# Antibody recognition of a HIT domain-containing protein

The target is a HIT domain-containing protein from the Terrabacteria group.

Target sequence: MSPTIPERIEAARAGANPTVVCRMPSGWVVLCDMQFLSGYCILLSDPPVPSLNDLSRSLRAEYLCDMAIVGDALMEVTGAYRINYAIAGNTDPYLHAHIVPRYLSEPEALRKGLPWSHPKEEMDTILFDAERDRPLMEKLREAIQKRL

Starting antibody Fv, numbered sequentially along each chain: VH: DVQLQESGPSLVKPSQTLSLTCSVTGDFLIGRFLSWIRKFPGNRLEYMGYVMRTGDTNYNPSLKSRISITRDTSKNQYYLDLNSVTTEDTATYYCANHTLEYWGQGTLVTVSA VL: DIVLTQSPATLSVTPGNSVSLSCRASQSVKVQLHWYQQKSHESPRLLIKAAKFRASGIPSRFSGSGSGTDFTLSINSVETEDFGMYFCQQSYDDPWTFGGGTKLEIK

The two are predicted to dock like this:
């Protein structure tokens, strides 16, 4: 049911992907479908390649630097005390980076774990909402663009 | 969007330095790297190298110490210098972004006496 | 350096027919192989990125396939605007290299 990475990129290019925050040199910044940690972003590589290791050294450096810029922007526009980064791809095998803000307001038992240790019910029900999330997305776009 | 344009002399004498400028507008998609590529008569393309916005460079070993790629971020301009040119350096020179998706229109440089 | 060998060097085709252009790498470039078109007096135009993904605005008659060392650009039902040079390029290892090109011309 969920779109694949290439499908999300095609929709982004067509202006039909409501989760898009902005374009960066290495790809597209989107909000994740799950928003149990507000501001949870994904950097979608464009061109879509199978993994981080399928980028040339110079393109890989650009992608990783773009990922960090998104993290810096998130620190500016949210109250996050730390950003978690993860690159996996076992389910959708196209390069994408999870960029997840962490908050001191999270329950103490969960703050030391991975973001996905949050209750499954929260992850399944606290989802992206275009109206709710628009103000954050606008601030994040501006924060990213001034750092490019 | 992004526009790249090469400029510089169209004729250079052997043993001199070939110097070109790439002017960029709409630069947020250029990223941290700007590339130079040349196309020889006979349709052979050669990737020459890149410069990062930090000033760090990576050059094609075939050009060794003859090449210098630099930038002026305040002017959003990038520069190619190729020393000690010969007639074999006659080519159309292009600048492009690092993914080679956006290219300038190219400038033909002829090296002859 | 990774050598990219394109074949054929010249391909003559009647508009409406389909063609395939070959690019072979001297060692694996995984999927980091890209295709460009260059018409007379124009800059190279990116057609296919990462072996199989069409660049923005590229007609669906263009498609790419392959991985590792063997890659193909296919053009279904060639149109008169398609004539010109076609180049492959690898971004797997430094220095990046281009193939020698295939000239697509009217039969």
């Amino acid at each position: 049911m969920s779109p694949t990475i290439p499908e999300r990129i095609e929709a982004a290019r067509a202006g039909a992907n409501p989760t898009v925050v902005c374009r960066m040199p290495s790809g597209w910044v989107v909000l994740c479908d799950m928003q149990f940690l507000s501001g949870y972003c994904i950097l979608l590589s464009d061109p879509p390649v199978p993994s981080l290791n399928d980028l040339s050294r110079s393109l890989r450096a650009e992608y990783l630097c773009d990922m960090a810029i998104v993290g810096d922007a998130l620190m500016e526009v949210t109250g996050a005390y730390r950003i978690n980064y993860a690159i996996a791809g076992n389910t959708d095998p196209y390069l994408h980076a999870h960029i997840v803000p962490r908050y001191l307001s999270e329950p103490e038992a969960l703050r030391k774990g991975l973001p996905w240790s949050h209750p499954k019910e929260e992850m399944d029900t606290i989802l992206f909402d275009a109206e709710r999330d628009r103000p954050l997305m606008e601030k994040l776009r501006e924060a990213i663009q001034k750092r490019l | 969007d992004v526009q790249l344009q090469e400029s510089g002399p169209s004729l250079v004498k052997p043993s001199q330095t070939l110097s070109l400028t790439c002017s960029v507008t709409g630069d947020f998609l250029i990223g941290r790297f700007l590339s130079w590529i040349r196309k020889f008569p006979g349709n052979r393309l050669e990737y020459m190298g890149y410069v990062m916005r930090t000033g760090d460079t990576n050059y094609n070993p075939s050009l060794k110490s003859r090449i210098s790629i630099t930038r002026d971020t305040s002017k959003n301009q990038y520069y190619l210098d190729l020393n000690s040119v010969t007639t074999e350096d006659t080519a159309t020179y292009y600048c492009a972004n690092h993914t080679l998706e956006y290219w300038g229109q190219g400038t033909l440089v002829t090296v002859s006496a | 350096d990774i050598v990219l060998t394109q074949s054929p060097a010249t391909l003559s085709v009647t508009p409406g027919n389909s063609v395939s252009l070959s690019c072979r790498a001297s060692q694996s470039v995984k999927v980091q192989l890209h295709w460009y078109q260059q018409k007379s007096h124009e800059s190279p135009r990116l057609l296919i990125k990462a072996a199989k993904f069409r660049a923005s605005g590229i007609p669906s008659r263009f498609s790419g396939s392959g991985s590792g060392t063997d890659f193909t650009l296919s053009i279904n039902s060639v149109e008169t605007e398609d004539f010109g040079m076609y180049f492959c390029q690898q971004s797997y290892d430094d220095p990046w290299t281009f193939g020698g090109g295939t000239k697509l011309e009217i039969k």

Every structure and binding effect described here is a computed prediction, not a measurement.

## Design 1

Heavy Leu29→Lys, in CDR-H1, is predicted to impair binding. In the parent, which at this point is the starting antibody, the leucine rests against Arg23 on a strand of the target. With lysine, the model cannot place the antibody reliably, so its new contacts are unknown. A leucine can lie along the hydrocarbon part of an arginine without any electrostatic penalty, whereas lysine would bring a second positive charge close, a plausible cause of the loss. The parent keeps Leu29.

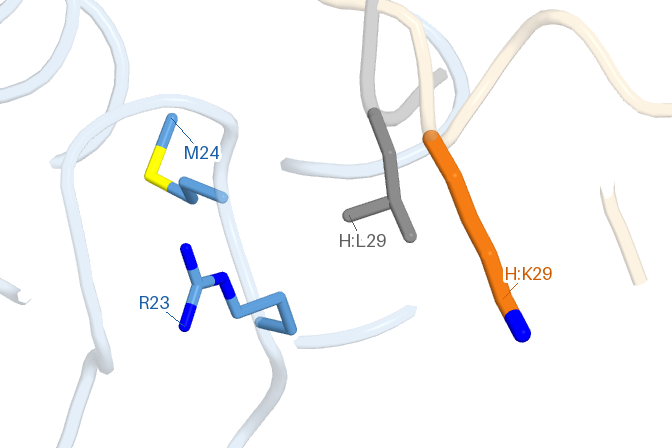
Heavy Leu29→Lys beside target Arg23 and Met24, with the old side chain in gray, the new one in orange and target residues in blue. Here and below, any dashes link polar atoms that lie close in one sampled model; only those that persist from model to model count as bonds in the text.

## Design 2

The combination light Lys49→Asp/Ala50→Met/Trp96→Tyr is inferior by the score. In the parent, the framework residue Lys49 forms a salt bridge with target Asp46 and lies against Pro47, although it is also near the like charge of target Arg13. Light Ala50, in CDR-L2, grazes the target loop from Pro47 to Val49, and light Trp96, in CDR-L3, covers target Leu59.

No dependable binding geometry emerges for the variant. Aspartate could repel target Asp46, methionine could crowd the loop, and tyrosine offers Leu59 less nonpolar surface. The three effects cannot be separated, and none of the mutations is kept.

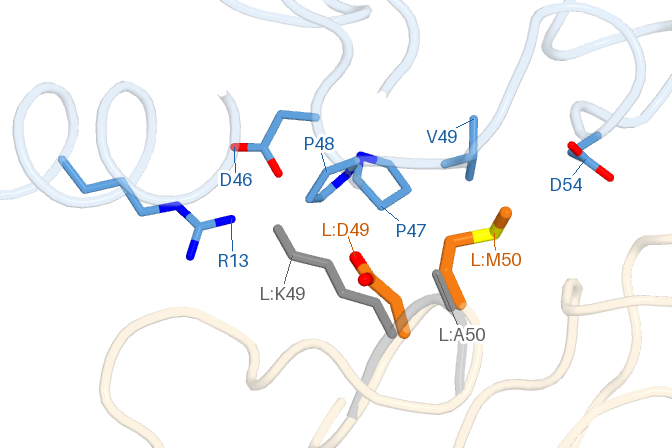
Light Lys49→Asp/Ala50→Met, superimposed on the parent's pose, with target Arg13, Asp46, Pro47, Pro48, Val49 and Asp54.

## Design 3

With heavy Leu29→Ile/Tyr50→Phe and light Lys49→Tyr, the antibody is less likely to bind, by the model. The heavy mutations are conservative: one moves the branch point of the side chain touching target Arg23, and the other takes the hydroxyl from a CDR-H2 ring that leans on target Ser58. The light mutation removes the charge that pairs with target Asp46. That makes it a reasonable suspect, but the variant's pose is uncertain and any of the three could contribute. The parent is unchanged.

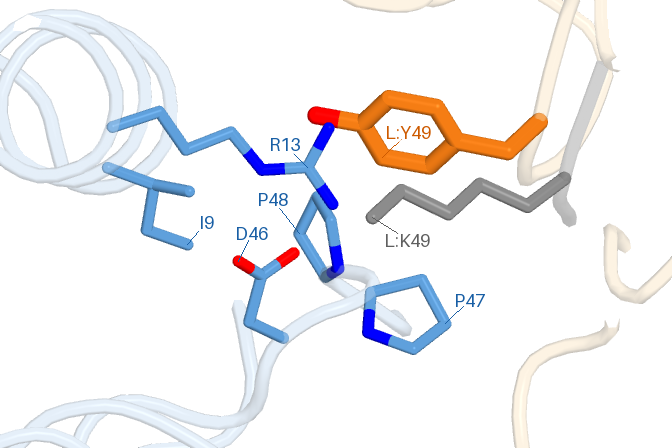
Light Lys49→Tyr among target Ile9, Arg13, Asp46, Pro47 and Pro48.

## Design 4

Heavy Phe28→Val/Tyr50→Glu, together with light Tyr92→Phe, gives a predicted loss. In the parent, heavy Phe28 reaches the target's last residue, Leu148, heavy Tyr50 meets target Ser58, and light Tyr92 in CDR-L3 only brushes target Ser56. Valine shortens the first side chain, and glutamate replaces the second ring with a charge that is costly to shield from water. Either could weaken packing, and the missing light-chain hydroxyl may also matter. The model finds no reliable pose to clarify this, and all three mutations are dropped.

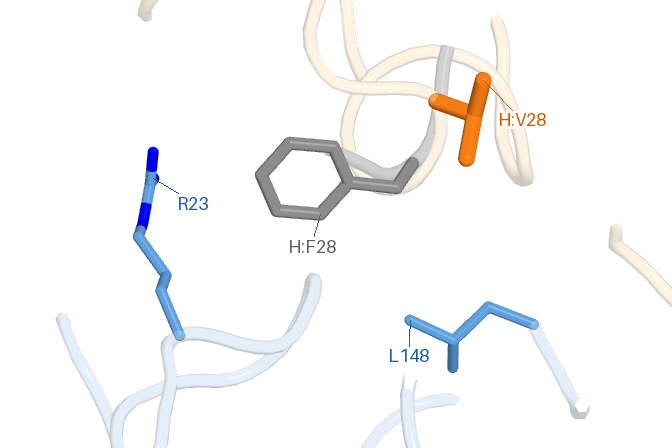
Heavy Phe28→Val with target Arg23 and Leu148.

## Design 5

Light Ser91→Tyr, in CDR-L3, is predicted to bind more weakly. The parent's serine makes a hydrogen bond to target Ser56 through its own backbone. Tyrosine has the same backbone groups, but such a bond requires the two proteins to approach closely, and a large ring may prevent that. Crowding remains an inference, because the variant cannot be positioned with confidence. Light Ser91 stays.

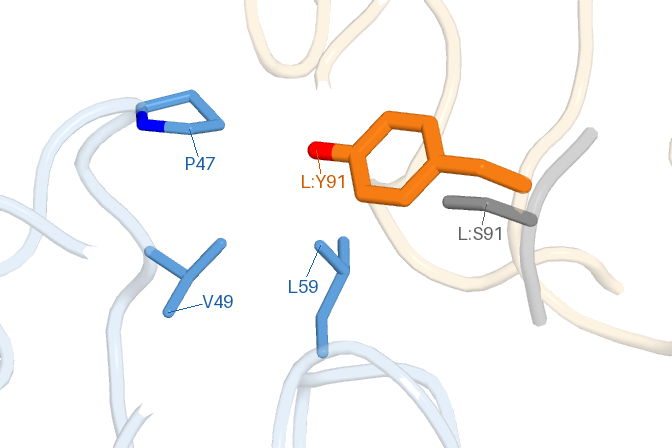
Light Ser91→Tyr with target Pro47, Val49 and Leu59.

## Design 6

Heavy Phe33→Tyr, in CDR-H1, yields a predicted gain. The phenylalanine sits against Ser58 and Glu62, one turn apart on a target helix. Tyrosine preserves both contacts and adds a hydrogen bond to the backbone of Ser58. The benefit probably comes from placing a hydroxyl within reach of a polar partner while leaving the ring's packing intact. This design becomes the parent.

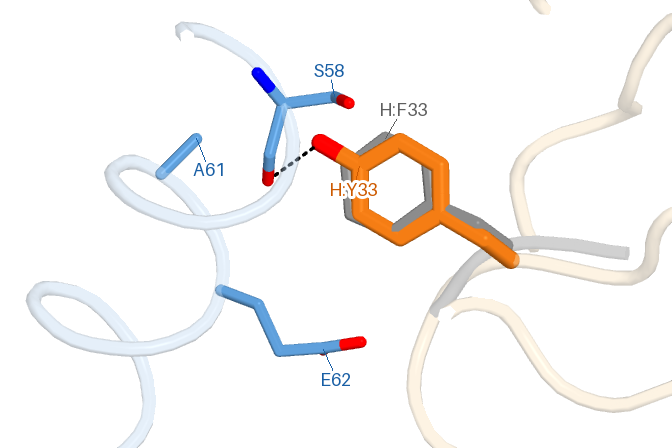
Heavy Phe33→Tyr against target Ser58, Ala61 and Glu62.

## Design 7

Light Lys49→Arg/Ser56→Asp/Asp93→Pro is superior by the score. Arginine at light 49 retains the salt bridge to target Asp46 and the contact with Pro47, and now also lies against target Arg13 despite their like charges. At light 56, in CDR-L2, serine merely touches Arg13, while aspartate both touches it and forms a salt bridge. Light 93, in CDR-L3, has no persistent target contact as either aspartate or proline.

The surroundings adjust too. Heavy Glu101 gains a salt bridge to target Arg13, light Lys30 settles against target Asp54, and light Val31 picks up target Val49. Light Gln32 gives up its packing on target Asp54 and Leu55 and its hydrogen bond to the backbone of target Ser56. Two new acidic partners for Arg13 offer a plausible explanation, since they could also offset its repulsion of light Arg49, but no single mutation can be credited. All three pass into the new parent.

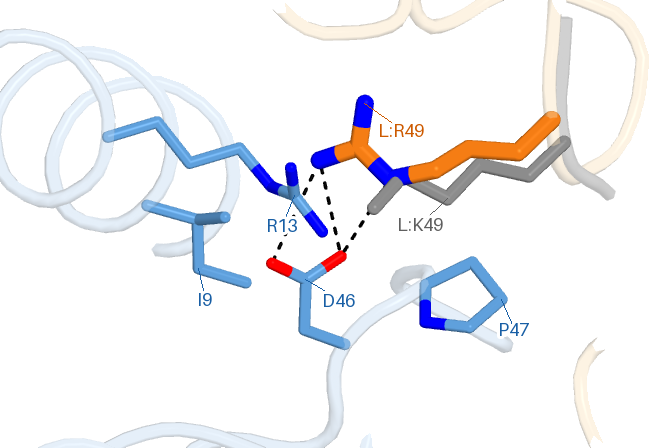
Light Lys49→Arg with target Ile9, Arg13, Asp46 and Pro47.

## Design 8

Light Lys30→Gly, in CDR-L1, causes a large predicted loss. The parent's lysine lies against target Asp54, with which it forms a salt bridge in the starting antibody. Glycine removes both the long side chain and the positive charge beside this acidic residue, and it may also loosen the loop. The variant has no trustworthy pose, so these explanations cannot be told apart. Lys30 is retained.

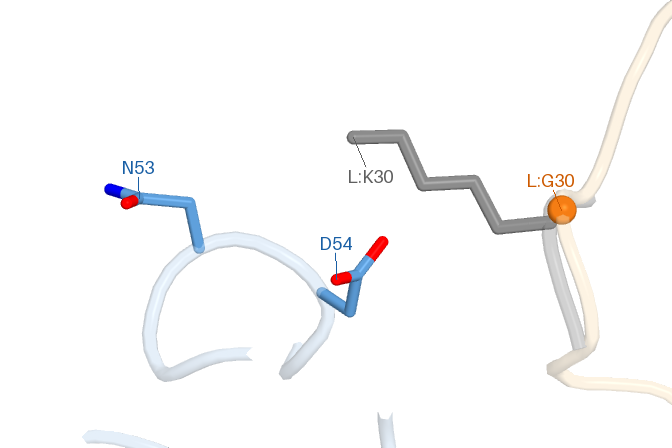
Light Lys30→Gly, superimposed on the parent's pose, near target Asn53 and Asp54.

## Design 9

Heavy Arg32→Lys, in CDR-H1, is predicted to bind much more weakly. The arginine forms salt bridges with both Glu62 and Asp66 on the target helix, rests on Cys65, and hydrogen-bonds to Glu62 through its backbone. With lysine, the model no longer settles on a binding geometry. Positive charge alone is evidently insufficient: the broad guanidinium group can probably span two carboxylates in a way that a single ammonium group cannot. The mutation is discarded.

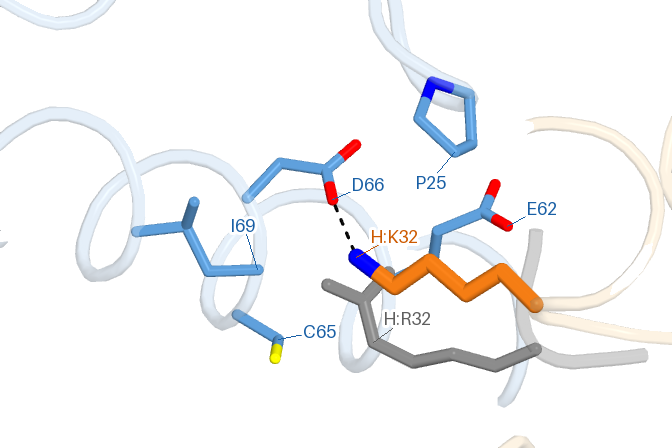
Heavy Arg32→Lys with target Pro25, Glu62, Cys65, Asp66 and Ile69.

## Design 10

Light Pro95→Leu, in CDR-L3, is predicted to improve binding. Neither residue makes a lasting contact with the target, so the contacts do not explain the result. Replacing proline frees the backbone and might help position nearby residues such as light Trp96, but this is conjecture. Leu95 is carried forward in the new parent.

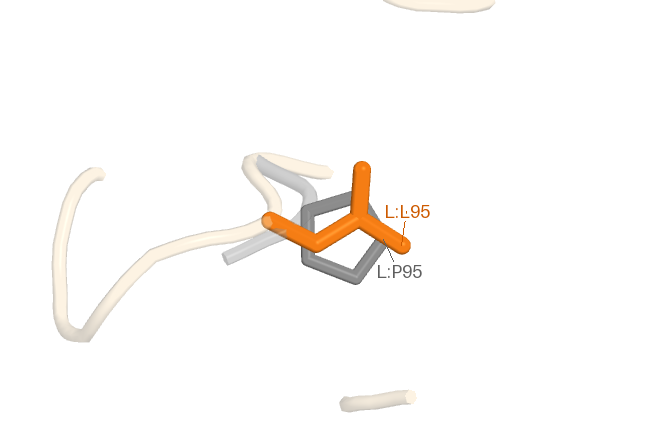
Light Pro95→Leu, with no target residue close enough to be drawn.

## Design 11

Light Phe53→Val, in CDR-L2, makes the antibody far less likely to bind, by the model. The phenylalanine touches target Pro6, Pro48 and Tyr94, three residues distant in sequence that together present a surface of rings. Valine reaches only Pro48. Elsewhere, heavy Tyr102 loses its hydrogen bond to target Arg23, while light Arg49 stops packing against target Arg13 and comes near the like charge of Arg23.

A small hydrophobic side chain appears unable to fill this site, and the wider changes suggest that the aromatic ring also helps orient the antibody. The parent keeps Phe53.

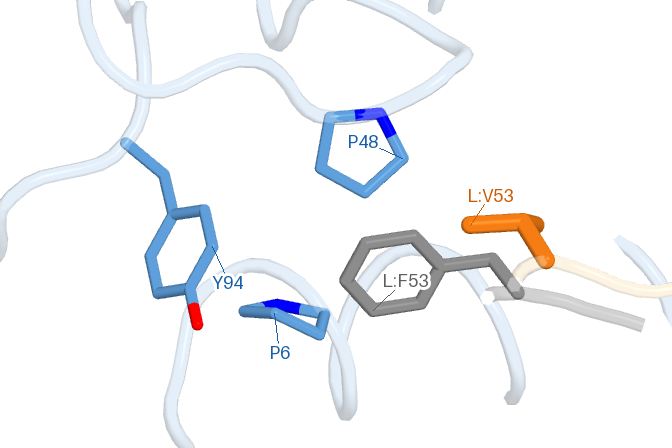
Light Phe53→Val facing target Pro6, Pro48 and Tyr94.

## Design 12

Heavy Arg32→Tyr is markedly inferior by the score. The tyrosine packs against target Glu62, Cys65 and Ile69 and makes a hydrogen bond to Asp66, but both salt bridges and the backbone hydrogen bond to Glu62 disappear. Broader packing does not seem to compensate. Lysine in design 9 supplies charge without a flat group, and tyrosine supplies a flat group without charge. Together they suggest that this acidic patch favors arginine's combination of the two. Arg32 remains.

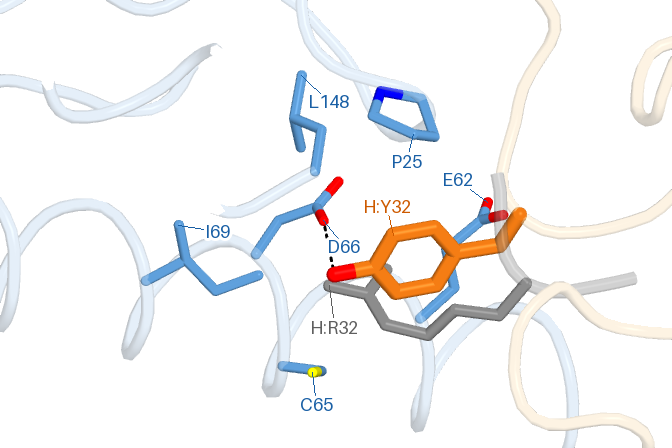
Heavy Arg32→Tyr with target Pro25, Glu62, Cys65, Asp66, Ile69 and Leu148.

## Design 13

Light Tyr92→Val is predicted to impair binding severely. Although this tyrosine is a marginal contact in the starting antibody, in the present parent it lies along target Asp54, Leu55 and Ser56. Valine is probably too short to cover that stretch, and the variant cannot be placed reliably. Phenylalanine appears here only alongside other mutations, in design 4, so the roles of ring and hydroxyl remain unresolved. The parent retains Tyr92.

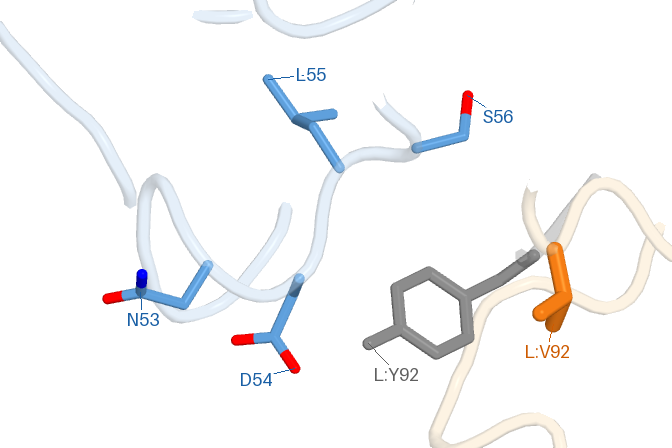
Light Tyr92→Val, superimposed on the parent's pose, beside target Asn53, Asp54, Leu55 and Ser56.

## Design 14

For light Asp56→Glu, the result is a predicted loss. Aspartate packs against target Arg13 and forms a salt bridge with it, whereas glutamate makes only glancing contact. The charge is the same, so the extra methylene probably moves the carboxylate out of position or leaves it too mobile. This supports a contribution from Asp56 in the current parent, where it stays.

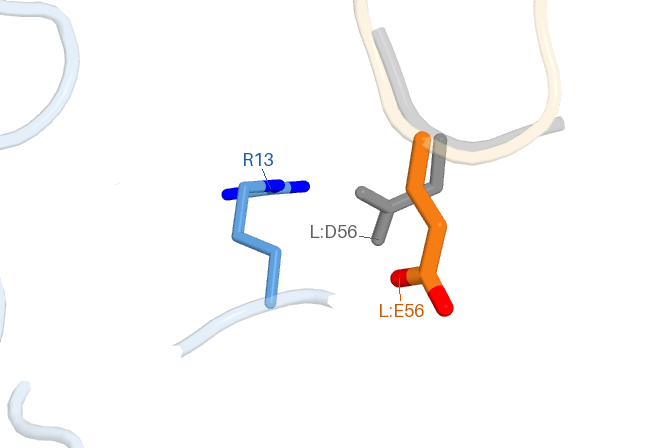
Light Asp56→Glu near target Arg13.

## Design 15

Light Val31→His, in CDR-L1, is predicted to bind more weakly. Valine fits against target Val49 and Pro50, while histidine only skims Pro50. Light Lys30 gains a hydrogen bond to the backbone of target Asn53, but light Gln32 loses its bond to the backbone of target Asp54, and light Ala50 loses its packing on target Pro47. The larger, more polar ring seems to suit this nonpolar loop poorly and to disturb its neighbors. The mutation is not kept.

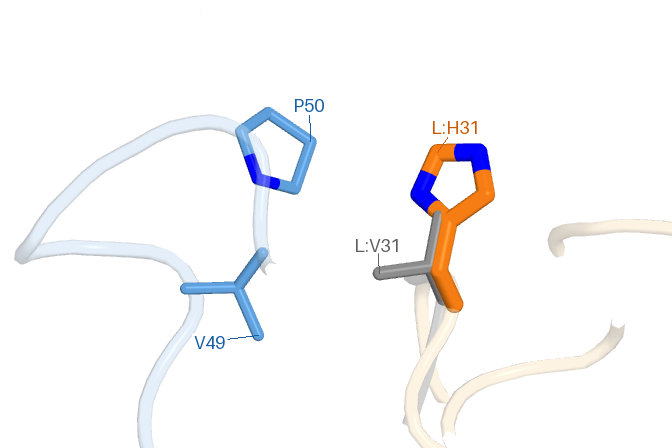
Light Val31→His beside target Val49 and Pro50.

## The resulting antibody

Design 10 is the best overall, combining heavy Phe33→Tyr with light Lys49→Arg/Ser56→Asp/Asp93→Pro/Pro95→Leu. It is predicted to bind much more tightly than the starting antibody, and its interface is modelled with confidence.

Final sequence: VH: DVQLQESGPSLVKPSQTLSLTCSVTGDFLIGRYLSWIRKFPGNRLEYMGYVMRTGDTNYNPSLKSRISITRDTSKNQYYLDLNSVTTEDTATYYCANHTLEYWGQGTLVTVSA VL: DIVLTQSPATLSVTPGNSVSLSCRASQSVKVQLHWYQQKSHESPRLLIRAAKFRADGIPSRFSGSGSGTDFTLSINSVETEDFGMYFCQQSYPDLWTFGGGTKLEIK

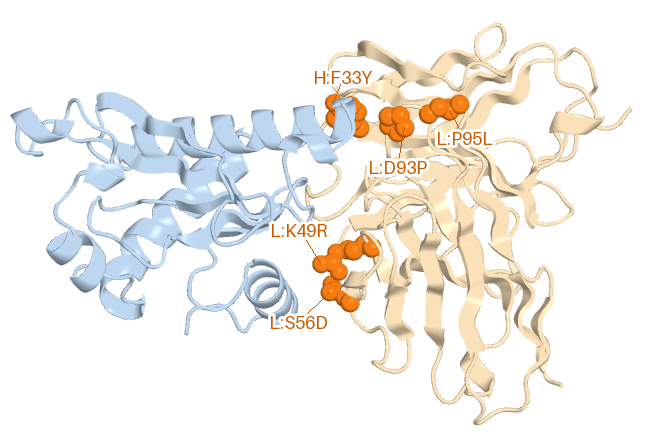
The whole final complex, with the target in pale blue, the antibody in pale orange and the side chains that differ from the start as orange spheres.

## What the target favors

Along the target helix bearing Ser58 to Asp66, the predictions favor arginine at heavy 32, to pair with both Glu62 and Asp66, and tyrosine at heavy 33, to combine packing with a hydrogen bond. Heavy Tyr50, heavy His98 and light Trp96 complete the cover of target Ser58 and Leu59, though none is tested alone.

Target Arg13 and Arg23 are met by acidic partners. Light 56 does better with aspartate than glutamate, and heavy Glu101 bridges both arginines in the final model. Beside Arg23, heavy 29 favors leucine over lysine. Positive side chains suit light 30, next to target Asp54, and apparently light 49, next to target Asp46, although the evidence for the latter comes only from combined mutations.

Packing calls for side chains of the appropriate size: an aromatic ring at light 53 for target Pro6, Pro48 and Tyr94, another at light 92 for target Asp54 to Ser56, and a compact nonpolar residue at light 31 for target Val49 and Pro50. Leucine is preferred to proline at light 95, for reasons the contacts do not reveal.

The predictions argue against shrinking those two rings, removing the side chain at light 30, or adding bulk at light 31 and 91. They also caution against treating like-charged residues as interchangeable, since both heavy Arg32→Lys and light Asp56→Glu preserve charge yet weaken predicted binding.